The target is the UPF0301 protein KDC71_18065 from an Acidobacteriota bacterium, or possibly one domain of it. Its site spans strands, loops and helices, mixing hydrophobic side chains with glutamates and glycines.

Target sequence: MMFSQQNQDGDDAVRDFRNTAPGILIAMPQLTDPNFEKTVVLMLEHNDKGALGLVMNRPTQIRVEEIMQALEMEWQGDPNRMVFRGGPVMNELGWAIHQPFPFPSLEGGVELVPGIHLSTAPERLRLLGLRPPERMVFLLGAAGWGEGQLDWEIGEGVWMLGQATPELLFDTPHENMWEQAFREQGIDPNLLSIHPEYRSSD

The starting design is a 76-residue minibinder: MIKYSKGYLRDIIRFLRDNMKLVEEIFEVLKELYKKADEDDEKEIFEYLKENYDLTDEQIDFLIFQMKGYLILQNR

Folding the sequences together gives this model.
């Protein structure tokens, strides 16, 4: 690793915080905003104009079946599958995050990372409802940051950066996801609560 | 079948990120329009958005689709 630092001698001296997508943000314990406390946020886009993400570990009382019925679409999955709250803004927006799925067309969706896709198009939602994959999360709303706002928050140490993986985002119970995300970074979240000066190891 | 341009979802995500306040304003306008809307008023709502906002047809279709699902959930 010391010799990797020599490879970074050039223009790598400043870590660029402007591109957290694709990836996750993990709320540091000192982040006490009720909208984000103990959250894991999947980043969709981050650039000079701002950032957009989805909180992955906050369930609602709304069932996916209810959304699908509202859209006049069939739901063949578990009738008790919960909808998650993706964040405090644009609550009208619905998003499907899911494993790879054999859509007849690639349009209307995007692969965020290997194993994690995003879909919002009506025809994609209809197909997902007819043959729901095991790894699927439906969300309402989003987390948004204005120009430079997320970069500033990262500089203040209120977010840790992490990798988006299917195992974390689909296979981890939502109530365990925050702690599991820290442990995947090699960090005990209990130490962060005792020693708030600990910094992200990004 | 609805036609989507190549890169449609990436373009929608960028639009939402760049215009979060405008999008929230448009959703409030849509809520008011749908309070009095009935039957086939969706074409009139589409044209209202087209006339009053600098939006593409794909952006308008996206926003209307999202609003319809939201309004039904709100009434349950």
């Amino acid at each position: 690793m010391m010799f990797s630092q020599q490879n970074q001698d050039g223009d790598d001296a400043v870590r660029d915080f402007r591109n957290t997508a694709p990836g996750i943000l993990i709320a540091m314990p000192q982040l006490t905003d009720p909208n984000f406390e103990k959250t894991v946020v999947l980043m969709l886009e981050h650039n000079d104009k701002g950032a957009l993400g989805l909180v992955m570990n906050r369930p609602t009382q709304i069932r996916v079946e209810e959304i699908m019925q509202a859209l006049e679409m069939e739901w063949q999955g578990d009738p008790n599958r919960m909808v998650f709250r993706g964040g405090p803004v644009m609550n009208e927006l619905g998003w499907a995050i899911h494993q790879p799925f054999p859509f007849p067309s690639l349009e209307g969706g995007v692969e965020l990372v290997p194993g994690i896709h995003l879909s919002t198009a009506p025809e994609r939602l209809r197909l997902l409802g007819l043959r729901p994959p095991e790894r699927m999360v439906f969300l309402l709303g989003a987390a948004g940051w204005g120009e430079g706002q997320l970069d500033w928050e990262i500089g203040e140490g209120v977010w840790m950066l992490g990798q988006a993986t299917p195992e974390l985002l689909f296979d981890t119970p939502h109530e365990n996801m925050w702690e599991q995300a820290f442990r995947e970074q090699g960090i005990d979240p209990n130490l962060l609560s005792i020693h708030p000066e600990y910094r992200s190891s990004d | 079948m609805i036609k989507y341009s190549k890169g449609y979802l990436r373009d929608i995500i960028r639009f939402l990120r760049d215009n979060m306040k405008l999008v929230e304003e448009i959703f409030e306008v849509l809520k008011e329009l749908y309070k009095k809307a009935d039957e086939d008023d969706e074409k009139e709502i589409f044209e209202y958005l087209k006339e009053n906002y600098d939006l593409t047809d794909e952006q308008i279709d996206f926003l209307i689709f999202q609003m319809k699902g939201y309004l039904i959930l709100q009434n349950r």

Every structure here is computed, and the effect of each sequence change is inferred from the modelled interface, not measured. Each variant is made from the running best, initially the starting design, and all substitutions are in the binder.

After Ile13Val and Leu73Met, how well does this binder bind?

Prediction: Probably about as well as before. In helix 1, Val13 touches target Glu45, whereas isoleucine touches target Leu118. In helix 4, Met73 keeps leucine's contacts with target Glu66 and Ile67 and adds Ala70. Both positions stay hydrophobic, which may explain the tolerance. Neither substitution is kept.

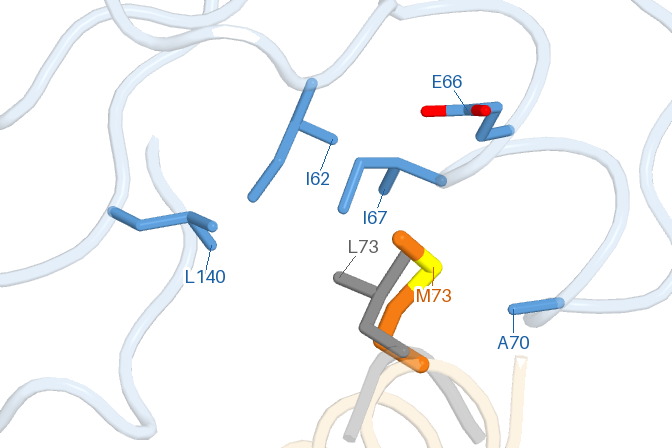
Leu73Met is shown near target Glu66, Ile67 and Ala70, with the old side chain gray, the new one orange and target residues blue. Each close-up shows one of several predicted models, with close polar atoms joined by dashes; the description keeps to bonds found in a majority of the models.

What is the expected effect of Gln66Leu on binding?

Prediction: It is expected to diminish binding greatly. Gln66, in binder helix 4, rests against target Leu93 and hydrogen-bonds to the backbone of target Gly94. Leucine's side chain cannot form that bond, a plausible cause, although the variant cannot be placed reliably on the target.

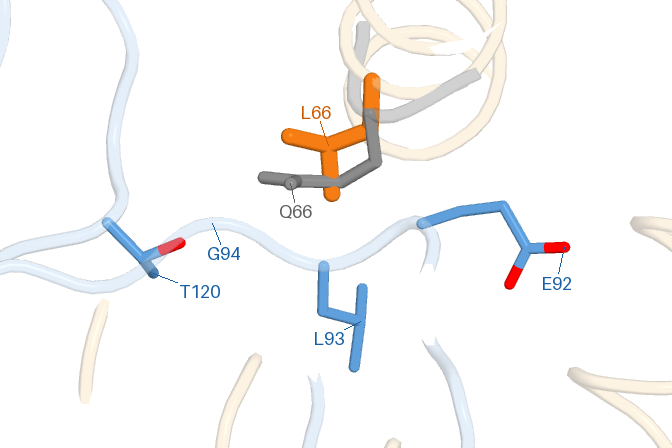
Gln66Leu is shown with target Leu93 and Gly94.

How does the variant with Arg10Ala and Phe62Met compare with the running best in affinity?

Prediction: It is expected to fall far short. In helix 1, binder Arg10 touches target Val110 and hydrogen-bonds to the backbone of target Leu44, while binder Phe62, in helix 4, meets target Leu93. The variant's placement is too uncertain to reveal new contacts, and either substitution could be responsible.

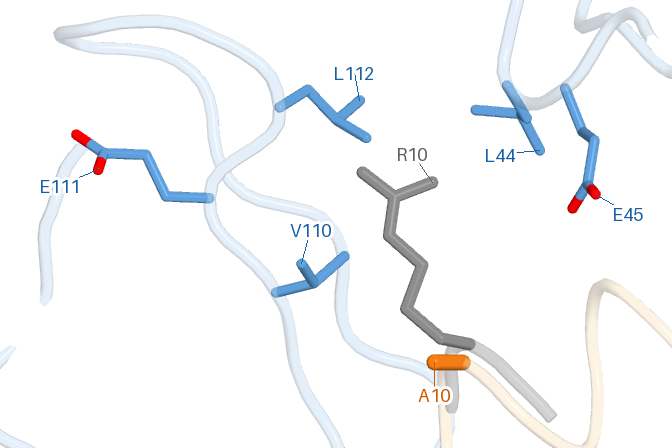
Arg10Ala appears beside target Leu44, Glu45 and Val110.

With Asp18Gly and Phe27Ala, how well does the binder bind?

Prediction: Probably less well than before. Asp18, in binder helix 1, only grazes target Lys49, and glycine makes no lasting contact. In helix 2, Ala27 keeps phenylalanine's contact with target Glu92 but loses Leu93. Reduced hydrophobic cover may matter, as may glycine's tendency to loosen a helix.

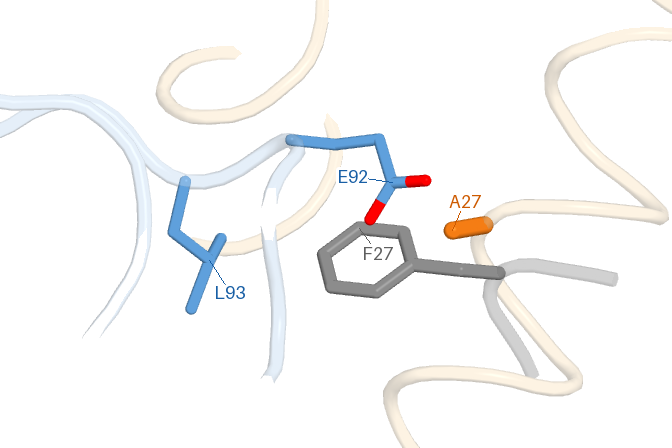
Phe27Ala is shown with target Glu92 and Leu93.

What effect should Leu9Gln have on binding?

Prediction: It is expected to enhance binding. Like leucine, Gln9 in helix 1 lies against target Gly109, Val110, Leu118 and Thr120, though it loses Gly108. Its amide adds hydrogen bonds to both the backbone and side chain of target Thr120, which may account for the gain. This variant becomes the running best.

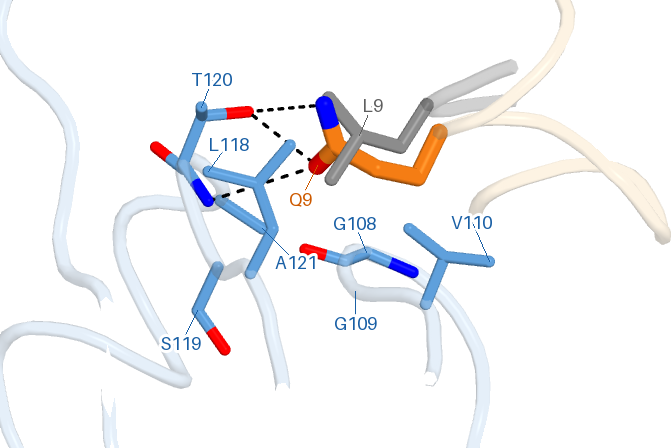
Leu9Gln appears among target Gly109, Val110, Leu118 and Thr120.

How does the affinity of the Leu16Met variant compare with that of the running best?

Prediction: Its modelled affinity is far lower. Binder Leu16, in helix 1, contacts target Leu93 and Trp95, whereas methionine retains only Leu93. Binder Val23 also loses target Met90. Branched leucine seems to fit this hydrophobic patch better than a flexible, unbranched chain.

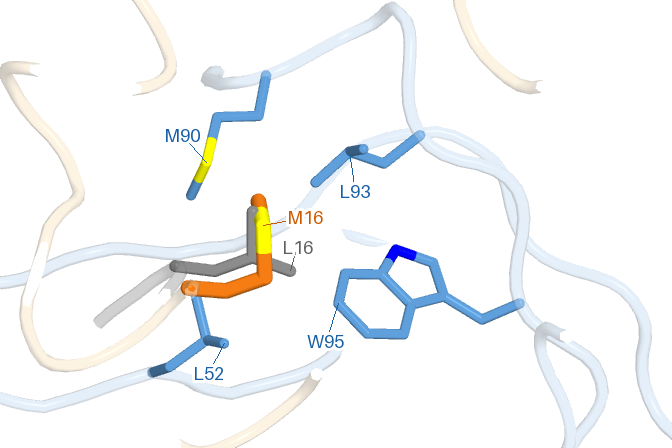
Leu16Met is shown with target Met90, Leu93 and Trp95.

After Phe62Val, how well does this binder bind?

Prediction: Probably much less well than before. In the running best, the Phe62 ring spans target Leu93 and Thr120. Valine is shorter and less suited to a helix, and either property could hurt, but no dependable bound arrangement emerges to check this.

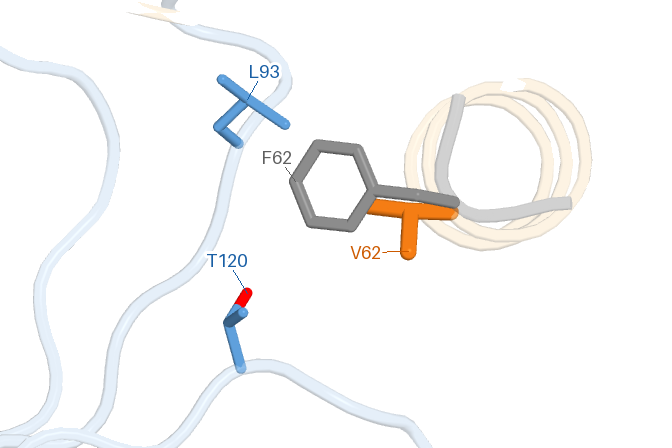
Phe62Val appears beside target Leu93 and Thr120.

What is the expected effect of Phe65Leu together with Tyr70Gln?

Prediction: The pair is expected to weaken binding sharply. Both lie in helix 4. Binder Phe65 nestles among target Leu71, Met73, Pro122 and Leu125, of which leucine reaches only Pro122. Binder Tyr70 covers target Asn91 and Glu92, and glutamine keeps only Glu92. Poorer filling of the hydrophobic cluster is a likely cause, but the substitutions are not tested separately.

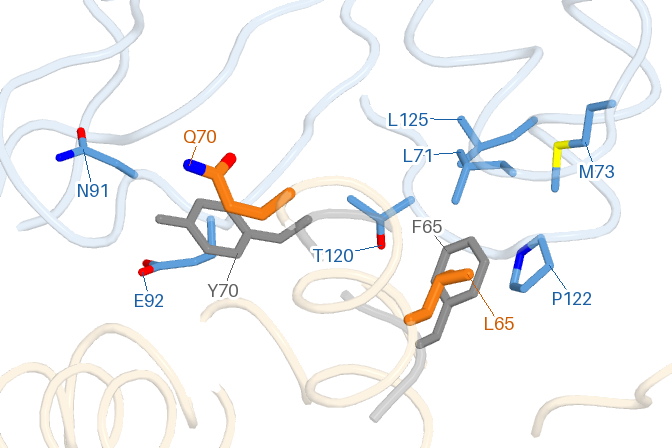
Phe65Leu and Tyr70Gln are shown with target Leu71, Met73, Asn91, Glu92, Pro122 and Leu125.

How does the Ile72Ala variant compare with the running best in affinity?

Prediction: It is predicted to outperform the running best. This helix 4 position touches target Ala70 both before and after, so the contacts do not explain the gain. Ala72 is carried forward alongside Gln9.

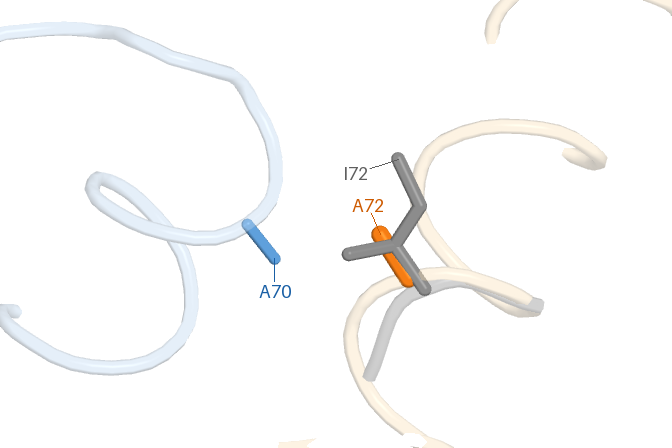
Ile72Ala appears next to target Ala70.

After Arg14Met and Val23Phe, how well does the binder bind?

Prediction: Probably far less well than before. In helix 1, Met14 gives up arginine's salt bridge to target Glu45 and finds no stable partner. In helix 2, Phe23 keeps valine's contact with target Met90 and adds Leu93, but binder Phe27 loses that same leucine. The lost charge pair, crowding by the new ring, or both may be responsible.

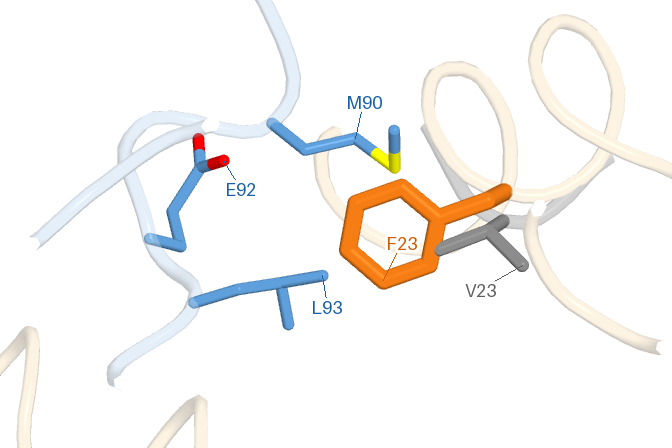
Val23Phe is shown with target Met90, Glu92 and Leu93.

What effect should Leu16Phe have on binding?

Prediction: It is expected to diminish binding greatly. The ring keeps target Leu93 and gains Met90 but loses Trp95, just as methionine does. That shared loss suggests that binder position 16 needs a shape that reaches the tryptophan, and that hydrophobicity alone is insufficient.

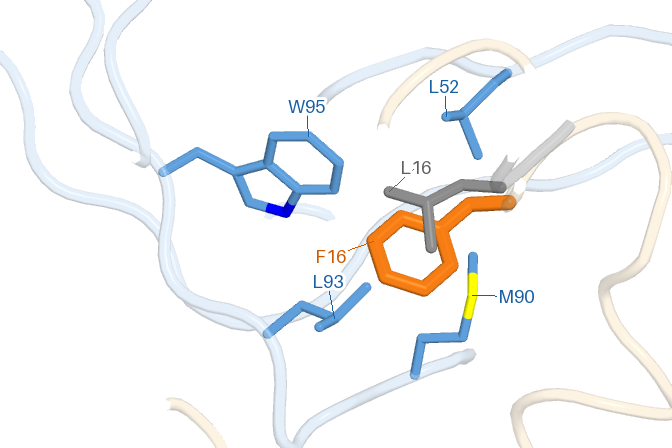
Leu16Phe appears among target Met90, Leu93 and Trp95.

How does the Phe27Trp variant compare with the running best in affinity?

Prediction: The two match closely in predicted affinity. Tryptophan preserves the contacts with target Glu92 and Leu93 and adds a hydrogen bond to Glu92, while binder Lys31 stops packing against that glutamate. These changes may offset each other, and the substitution is not kept.

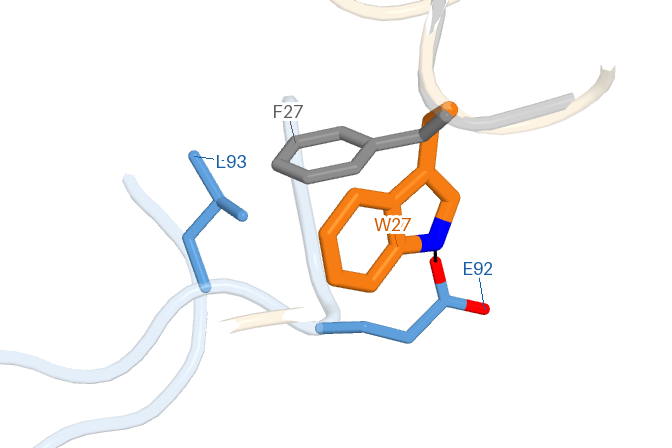
Phe27Trp is shown beside target Glu92 and Leu93.

With Phe62Leu, how well does this binder bind?

Prediction: Probably less well than before. Where phenylalanine lies against target Leu93 and Thr120, leucine merely brushes Thr120. Since leucine suits helices, this result and the valine variant together suggest that the ring's reach matters.

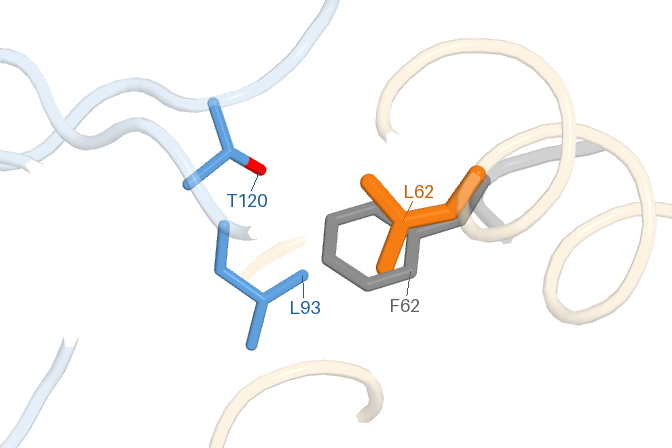
Phe62Leu appears with target Leu93 and Thr120.

What is the expected effect of the reversion Gln9Leu?

Prediction: It is expected to have little effect on binding. Leucine loses the hydrogen bonds to target Thr120 and the contact with Ser119 but keeps the remaining packing. New hydrogen bonds, from binder Tyr4 to target Glu123 and from binder Glu24 to the backbone of target Met90, may compensate. Glutamine's advantage thus seems to depend on context, though the running best retains it.

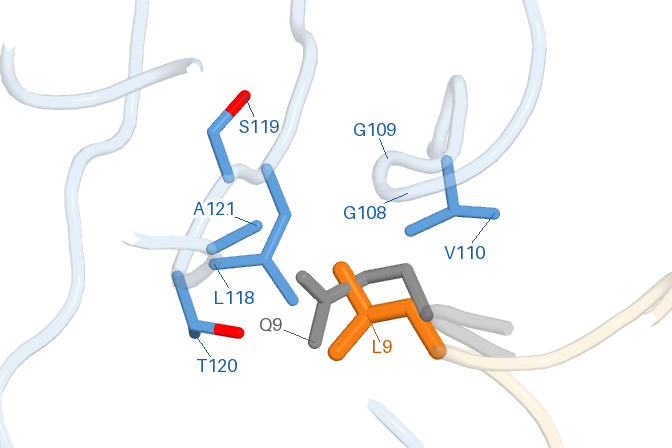
Gln9Leu is shown with target Val110, Leu118, Ser119 and Thr120.

How does the variant with Arg17Lys and Gln66Arg compare with the running best?

Prediction: It falls far short in predicted affinity. In helix 1, Lys17 loses arginine's salt bridge to target Glu45 and gains a hydrogen bond to target Asn47. Binder Arg66 touches target Leu93 and Gly94 but lacks glutamine's bond to the Gly94 backbone. That echoes Gln66Leu, although this pair cannot isolate the cause.

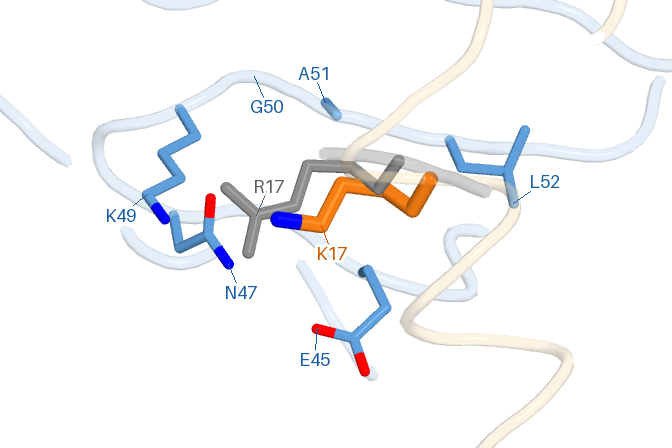
Arg17Lys appears near target Glu45, Asn47 and Ala51.

After Arg17Ala and Phe27Leu, how well does the binder bind?

Prediction: Probably better than before. Binder Ala17 still touches target Glu45 and Ala51 but gives up the salt bridge and arginine's other contacts. Binder Leu27 keeps target Glu92 and Leu93 and adds Met90. Binder Leu16 now reaches target Leu52, and binder Met20 reaches target Val89, so closer hydrophobic packing may outweigh the lost charge pair. Both substitutions join the running best, with their separate contributions unknown.

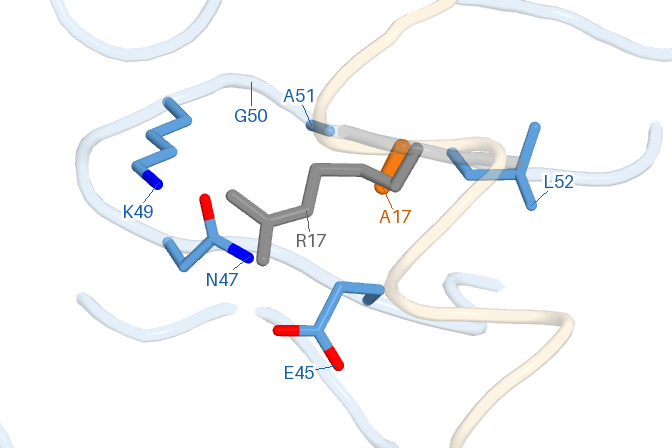
Arg17Ala is shown with target Glu45, Ala51 and Leu52.

What effect should Ala72Leu have on binding?

Prediction: It is expected to leave binding about the same. Leucine touches target Ala70 just as alanine does, so small size alone cannot explain the earlier gain. Both residues favor helices more than beta-branched isoleucine does, which is one possible explanation. The binder keeps Ala72.

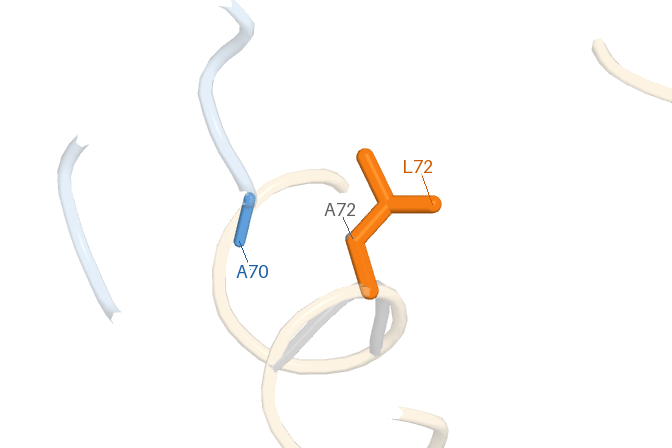
Ala72Leu appears beside target Ala70.

How does the Gln66Asn variant compare with the running best in affinity?

Prediction: It is expected to match it closely. Though shorter, asparagine preserves both the contact with target Leu93 and the hydrogen bond to the backbone of target Gly94. Set beside the leucine and arginine variants, this suggests that the amide's bond matters more than its exact reach. The binder keeps Gln66.

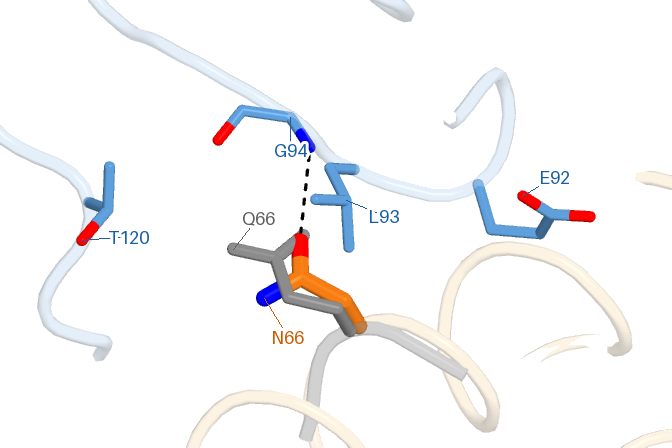
Gln66Asn is shown with target Leu93 and Gly94.

The overall best design carries Leu9Gln, Arg17Ala, Phe27Leu and Ile72Ala. It is predicted to bind far better than the starting design, and its interface is modelled with confidence.

Final sequence: MIKYSKGYQRDIIRFLADNMKLVEEILEVLKELYKKADEDDEKEIFEYLKENYDLTDEQIDFLIFQMKGYLALQNR

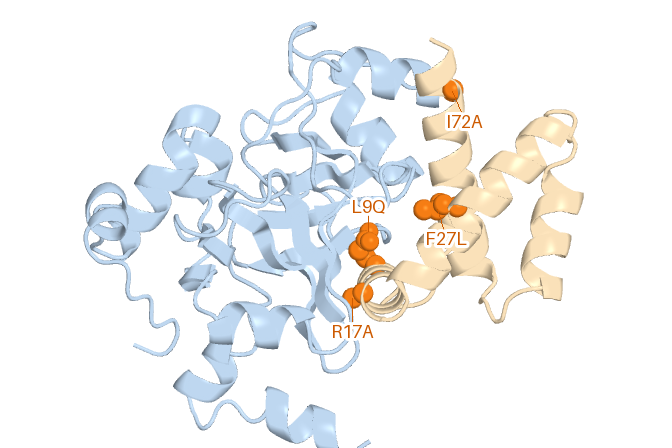
The whole final complex shows the target in pale blue and the binder in pale orange, with side chains that differ from the start as orange spheres.

For this target, the predictions favor well-fitted hydrophobic side chains around its Met90 and Leu93 loop. On the binder, that means leucine at 16, reaching target Trp95, and phenylalanine at 62, supported by Val23 and Leu27. Binder Phe65 fills the cluster of target Leu71, Met73, Pro122 and Leu125, though the evidence for it, as for binder Val23 and Leu27, comes from paired substitutions.

Among polar contacts, the predictions favor glutamine or asparagine at binder position 66, bonded to the backbone of target Gly94. Glutamine at binder position 9 suits target Thr120, although leucine does about as well in a later background. Alanine or leucine serves at binder position 72. The best design retains the salt bridge from binder Arg14 to target Glu45, while alanine suffices at binder position 17 when paired with Leu27.

The predictions argue against methionine or phenylalanine at binder position 16, smaller aliphatic side chains at 62, and loss of the amide at 66. Paired variants also suggest caution about removing the charge at 14, enlarging 23, cutting 27 down to alanine, or giving up the rings at 65 and 70.